Fitting a nanobody to a DUF6916 family protein

The site on this target, a DUF6916 family protein from Gammaproteobacteria, posed a mixed chemical problem. A strand rich in glycine and proline offered little side chain to grip, while a nearby loop set aromatic and aliphatic groups beside an acidic one. A binder had to cover the nonpolar surface without stranding the charges and backbone groups around it.

The target sequence, possibly a single domain of the protein, was: MAELPTHAAFESQLNNTFEVQYDPEKPPEILTLKHISEISSIGGGFAGYGMTFVAPLAEGYLMQKQWPMKNDTLGEFSLFLVPGGPKEDSFEYNATLTFKQS

The starting nanobody was: QVQLQESGGGLVQAGGSLRLSCAASGRVLIFDFMGWYRQAPGKERELVATISEGGGTSYADSVRGRFTIARDNAKNTVYLQMNSLNPEDTAVYYCNALRFNEGADRLKSYWGQGTQVTVSS

Predicted structure:
Amino acid sequence: MAELPTHAAFESQLNNTFEVQYDPEKPPEILTLKHISEISSIGGGFAGYGMTFVAPLAEGYLMQKQWPMKNDTLGEFSLFLVPGGPKEDSFEYNATLTFKQS
Amino acid sequence: QVQLQESGGGLVQAGGSLRLSCAASGRVLIFDFMGWYRQAPGKERELVATISEGGGTSYADSVRGRFTIARDNAKNTVYLQMNSLNPEDTAVYYCNALRFNEGADRLKSYWGQGTQVTVSS
Repeated sequence: MAELPTHAAFESQLNNTFEVQYDPEKPPEILTLKHISEISSIGGGFAGYGMTFVAPLAEGYLMQKQWPMKNDTLGEFSLFLVPGGPKEDSFEYNATLTFKQS
Repeated sequence: QVQLQESGGGLVQAGGSLRLSCAASGRVLIFDFMGWYRQAPGKERELVATISEGGGTSYADSVRGRFTIARDNAKNTVYLQMNSLNPEDTAVYYCNALRFNEGADRLKSYWGQGTQVTVSS
């Protein structure tokens, strides 16, 4: 069972890169963490936060999926990424994390 | 197989309006995102506006409030209404569409050939 980095751990990597190896025969997709929200309560004893990753505009993008990811500081983990579409100078991916408050 | 064709470009006076259209031909597909890019002489191609399948829009700051993107999913067509045009809007405008490529883990990008918009002062 792979544990996810904490909110603080992700926050420490703001503006740093994450790799997604979608095809072992190709270079990995390089994502940059551009935004991380505050943790907020979402009811039922659960809390959550969101992250926005960006990639350069390209000829193809990751589909909505649970992706294995790698970051030099945080190691390996998986995130469910939702493509948010092209924006002015980049393509956005969103991740929403939810967890039970202790 | 999937081809995007732009139309509606041309010459217009500053302060005028144009409406661009882009229709997809080939097999009927629902695109996850459609949008418009532009490239002025000597400049890099830049995003103008995008619209998702669900209708969410995004605009470049330089066109916000003047341009409106809309789509007709039944016709696989995206439109760009351009109002209050100025000479800096002069460019080739390209239609773009993104669709999940079946059998792969990627969204694939499709491009039109472009339509010229020229705004005279």

All structures here were modelled, and all effects on binding were predicted from those models rather than measured. Numbering runs sequentially along each chain and follows no antibody scheme. At each step a script made replacements in the template, the best design so far.

Step 1 combined F33→Y in CDR1 with R106→K in CDR3, which would probably compromise binding. In the template, F33 lay against target G84, G85 and P86. R106 rested on target Y22, G60 and Y61, formed a salt bridge with E29 and hydrogen-bonded to the G60 backbone. The variant could not be placed reliably. Lysine keeps the charge but lacks the flat guanidinium group that can serve several partners at once, though either replacement could have been responsible.

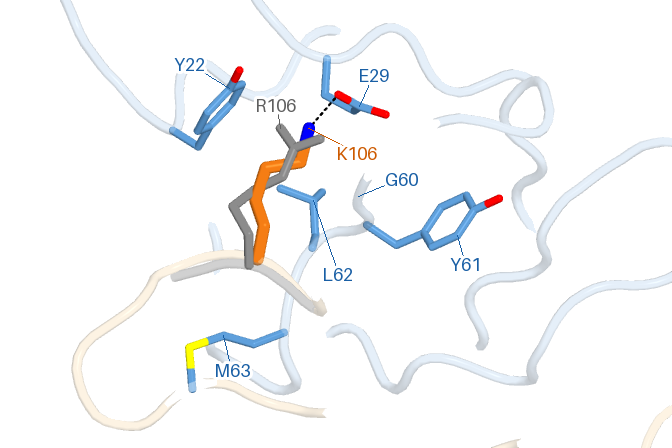
R106→K beside target Y22, E29, G60 and Y61, with the old side chain gray, the new one orange and target residues blue. Throughout, dashed lines are the polar contacts of just the one model drawn; the text follows the consensus of the predictions, so the two can differ.

For L98→V in CDR3, step 2, the model expected binding to fall. L98 had touched a nonpolar cluster formed by target Y61, P86 and F91. No dependable complex emerged with valine, which is a carbon smaller and may have filled too little of that space.

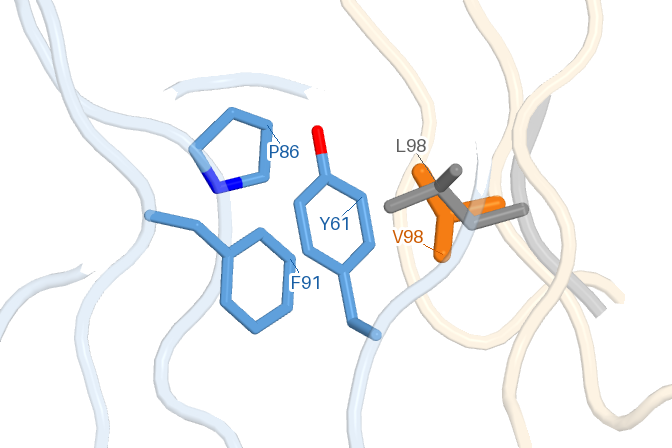
L98→V with target Y61, P86 and F91.

With F33→Y and the CDR3 replacement S109→R, step 3, the predicted grip was looser than before. S109 had lain against target E59, the two backbones hydrogen-bonded. Arginine might seem a natural partner for that glutamate, but the variant had no trustworthy placement. Its bulk could have interfered, as could the tyrosine hydroxyl beside the target's glycine-rich strand.

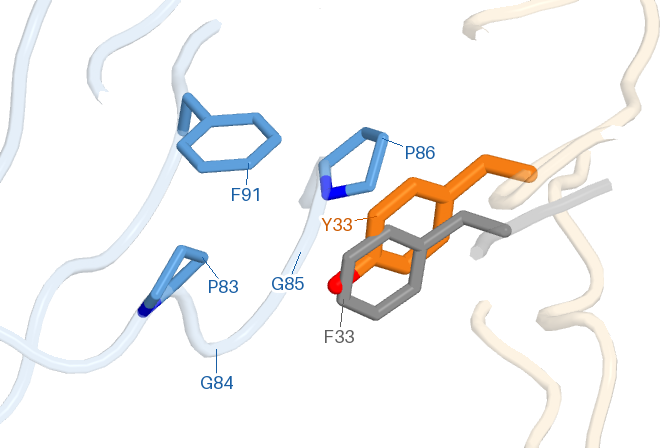
F33→Y with target P83, G84, G85, P86 and F91.

Step 4 made F33→M alone, and predicted affinity was lower than the template's. The methionine's contacts could not be established. Glycines leave the peptide backbone open to a flat ring, so I inferred that a flexible side chain was a poor substitute over target G84 to P86, even a hydrophobic one.

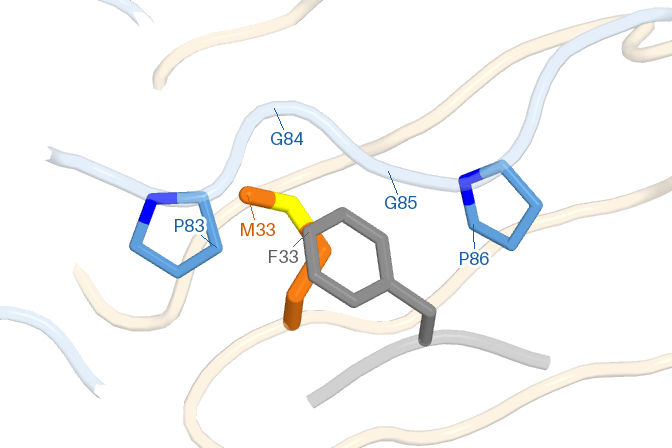
F33→M with target P83 through P86.

Step 5 brought together L98→M, D105→Q and L107→Q in CDR3, which would probably leave binding about unchanged. M98 retained the leucine's partners. Q105 exchanged a salt bridge with target K65 for a hydrogen bond, keeping its contact with W67 and its backbone bond to M63. Q107 preserved the backbone bond to target Y61 while its packing shifted from P83 to M63. Elsewhere, binder D32 gained a hydrogen bond to target Y61, and binder T50 lost its bond to target P86. Gains and losses may have cancelled, and the template was retained.

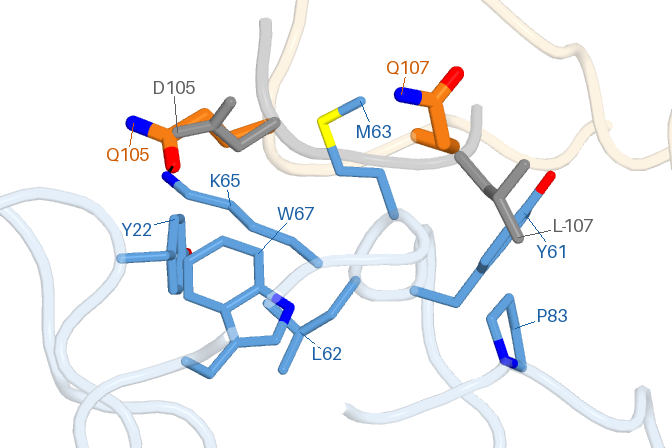
D105→Q and L107→Q with target Y61, M63, K65, W67 and P83.

For L107→E with S109→W, step 6, the model expected binding to drop. Both original residues had paired with the target backbone, at Y61 and E59 respectively, and L107 also covered Y61 and P83. The new arrangement was uncertain. A carboxylate on that nonpolar surface could be costly, and so could an indole in place of a small serine.

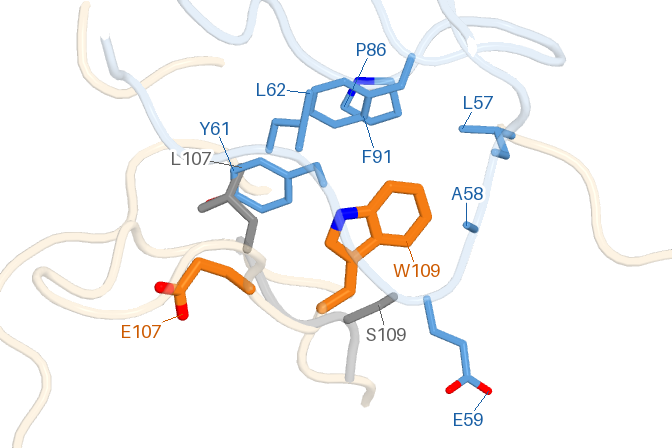
L107→E and S109→W with target L57, A58, E59 and Y61.

The step 7 variant, carrying F33→S, F100→H and R106→K, had a looser predicted hold on the target. It gave up the ring over the target's glycines, put a more polar ring where CDR3's F100 had touched target M63, and again removed the arginine facing E29. Without a credible complex, I could not apportion the loss.

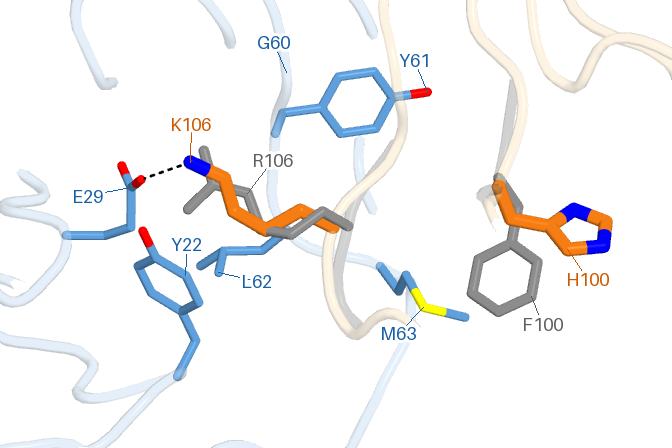
R106→K and F100→H with target Y22, E29, Y61 and M63.

Step 8 introduced T50→W in CDR2 with R106→V and S109→N, and computed affinity was lower. T50 had touched target P86 and hydrogen-bonded to its backbone, a close fit that tryptophan seemed unlikely to reproduce. Valine could not supply the arginine's salt bridge, and asparagine altered the side chain against target E59. These remained possibilities, since the model settled on no clear binding mode.

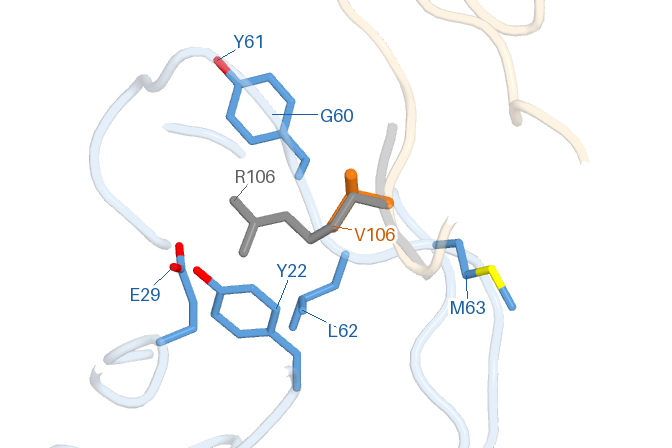
R106→V with target Y22, E29, G60 and Y61.

Making T50→R and L98→F together, as in step 9, would probably weaken binding. Both original side chains had touched target P86, and both replacements were larger. Crowding around that proline was a reasonable guess, but the variant's position was too uncertain to confirm it.

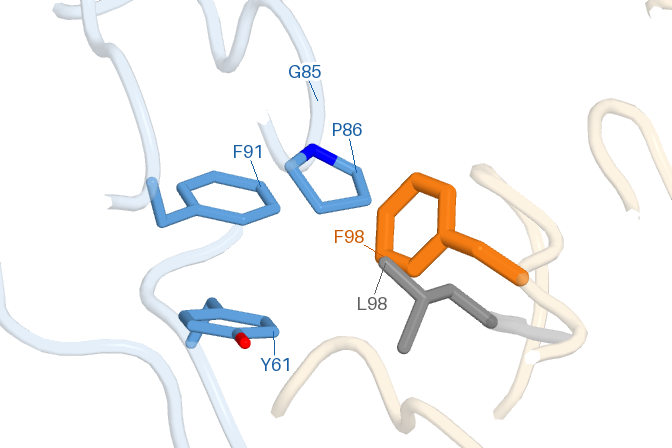
L98→F with target Y61, G85, P86 and F91.

For F33→K, S58→D and L107→F, step 10, binding was expected to decline. S58, in CDR2, had rested against target K87, where aspartate might have formed a salt bridge. However, the same variant put a charge in place of the ring at 33 and enlarged the residue against target Y61 and P83. It yielded no reliable geometry in which to separate these effects.

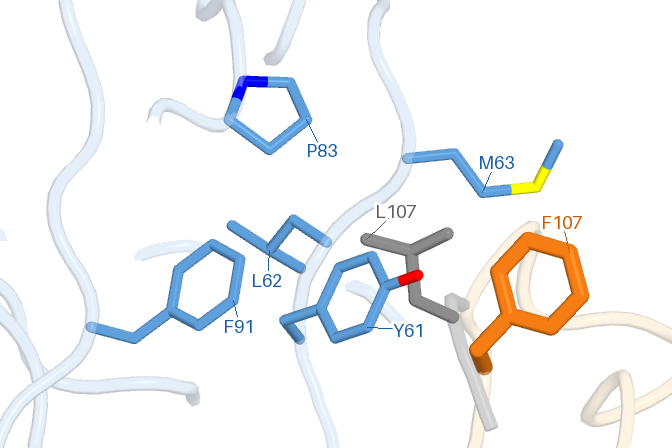
L107→F with target Y61, M63, P83 and F91.

With L98→I, step 11, the predicted grip was tighter than before. Isoleucine kept target Y61 and P86 but no longer reached F91. Binder D105 also lost its backbone bond to target M63 and its contact with W67, and binder A60 left target E88, so the contacts did not explain the gain. Isoleucine branches like valine while keeping leucine's volume, and perhaps that shape fitted better. This variant became the template.

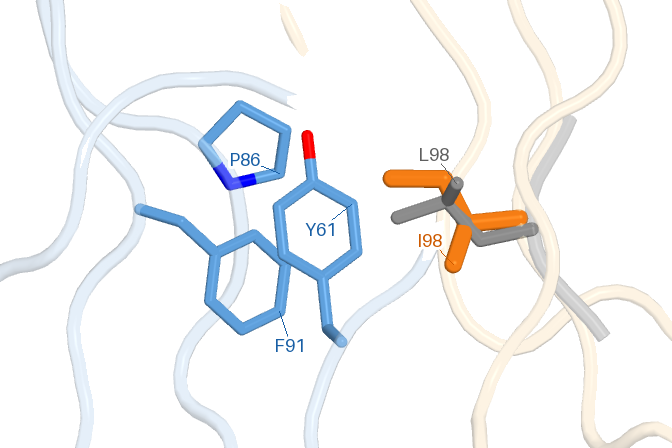
L98→I with target Y61, P86 and F91.

Step 12 added S58→Q, D105→E and S109→G, which would probably compromise binding severely. In the template these positions met target K87, M63 and K65, and E59, respectively, but the variant's contacts were unresolved. Glutamate kept the charge facing K65 at a different reach, while glycine may have loosened the backbone paired with E59. None of the three was tested alone.

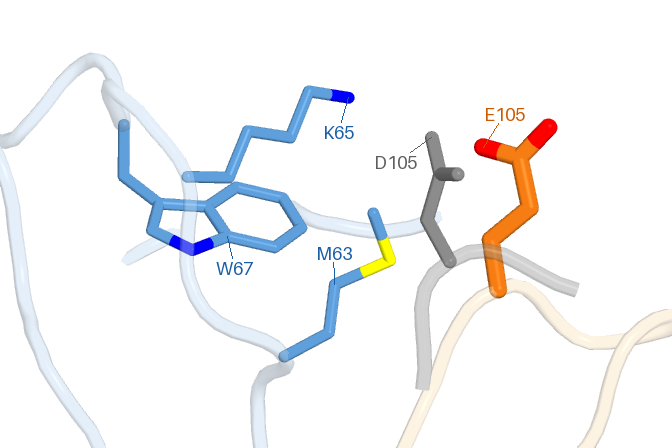
D105→E with target M63, K65 and W67.

For S109→D alone, step 13, the model expected binding to fall steeply. It found no convincing complex, but the chemistry suggested a cause. Serine had sat directly against target E59, and preserving their backbone bond would now hold two negative side chains close together.

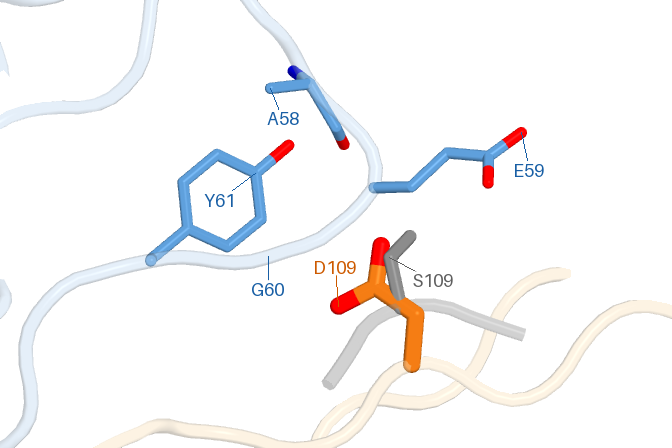
S109→D with target A58, E59, G60 and Y61.

The step 14 variant, with R99→A, D105→Q and S109→T in CDR3, gripped more tightly in the prediction. T109 kept the serine's contacts and added hydrogen bonds to the backbone of target A58 and E59, while binder W111 gained a hydrogen bond to E59. Q105 gave up the salt bridge with target K65 and only grazed M63, and position 99 had no lasting contact before or after. Threonine, whose branching may help orient its hydroxyl, was a plausible contributor but was not isolated. All three replacements were carried forward.

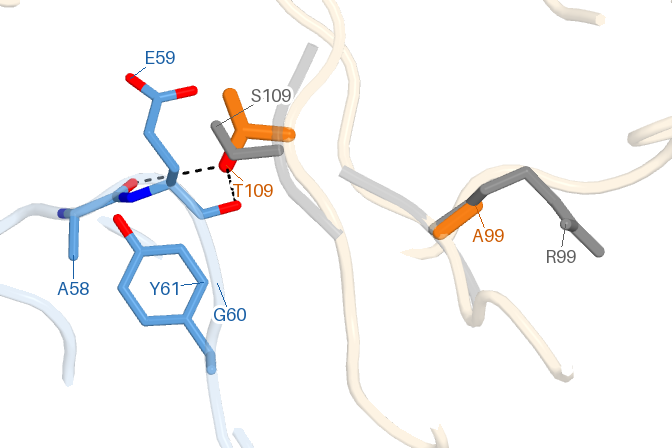
S109→T and R99→A with target A58, E59, G60 and Y61.

Step 15 made K108→Y in CDR3, and predicted affinity was similar to the template's. Lysine had only brushed target E59, and tyrosine did little more at E59 and G60. The hydrogen bond from binder W111 to target E59 disappeared without evident cost, suggesting that it was dispensable. The template kept its lysine.

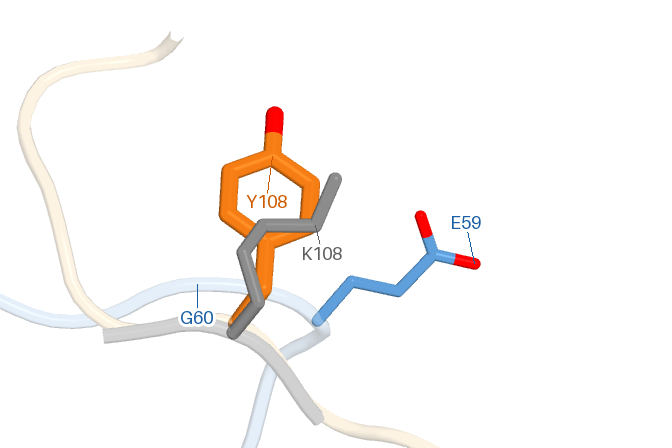
K108→Y with target E59 and G60.

Introducing E53→I and T57→A in CDR2, step 16, would probably leave binding much as it was. Neither position engaged the target consistently, with the old side chains or the new, and neither replacement was kept.

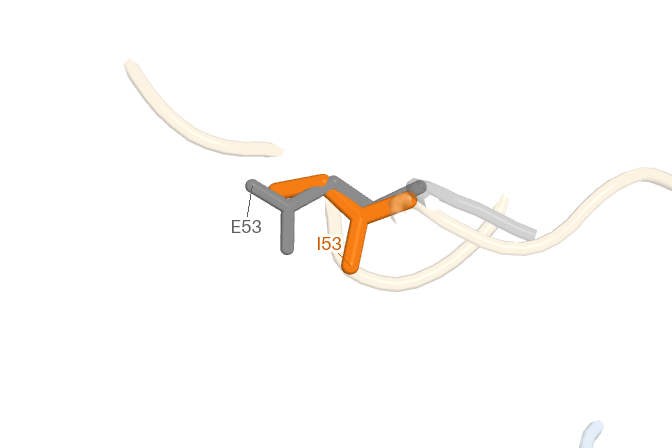
E53→I, with no target residue near enough to be drawn.

For N101→D and A104→T in CDR3, step 17, the model expected binding to rise. Neither position made a persistent target contact before or after, and the only interface change was the loss of a hydrogen bond between binder R106 and target Y22. The contacts therefore offered no explanation, although an effect on loop conformation was conceivable. Both replacements were kept.

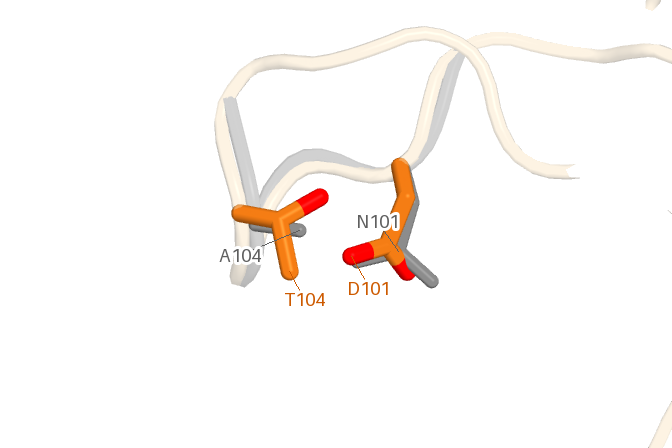
N101→D and A104→T, with no target residue close enough to appear.

That variant was the best overall, carrying L98→I, R99→A, N101→D, A104→T, D105→Q and S109→T. It was predicted to bind far better than the starting nanobody, with moderate confidence in the modelled interface.

Its sequence was: QVQLQESGGGLVQAGGSLRLSCAASGRVLIFDFMGWYRQAPGKERELVATISEGGGTSYADSVRGRFTIARDNAKNTVYLQMNSLNPEDTAVYYCNAIAFDEGTQRLKTYWGQGTQVTVSS

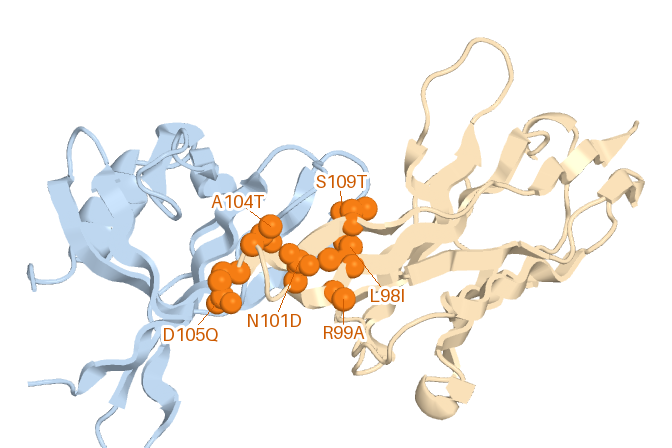
The final complex, with the target pale blue, the binder pale orange and side chains that differ from the start shown as orange spheres.

Taken together, the predictions favored a CDR3 that paired its backbone with the target loop, binder 107 with target Y61 and binder 109 with target E59. A small hydroxyl-bearing residue suited 109, threonine in the best design, and isoleucine was preferred at 98, against target Y61 and P86. The best design also retained phenylalanine at 33 over the target's glycines, threonine at 50 beside P86, phenylalanine at 100 on M63, leucine at 107 on Y61, and arginine at 106 spanning Y22, E29 and G60. Of those retained residues, only F33 was tested alone. The salt bridge to target K65 appeared expendable.

The clearest things to avoid, on these predictions, were aspartate at binder 109, the smaller valine at 98 and trading the ring at 33 for a flexible chain. Bulky residues at 50 and removal of the arginine at 106 were also disfavored, though only ever in combination with other replacements.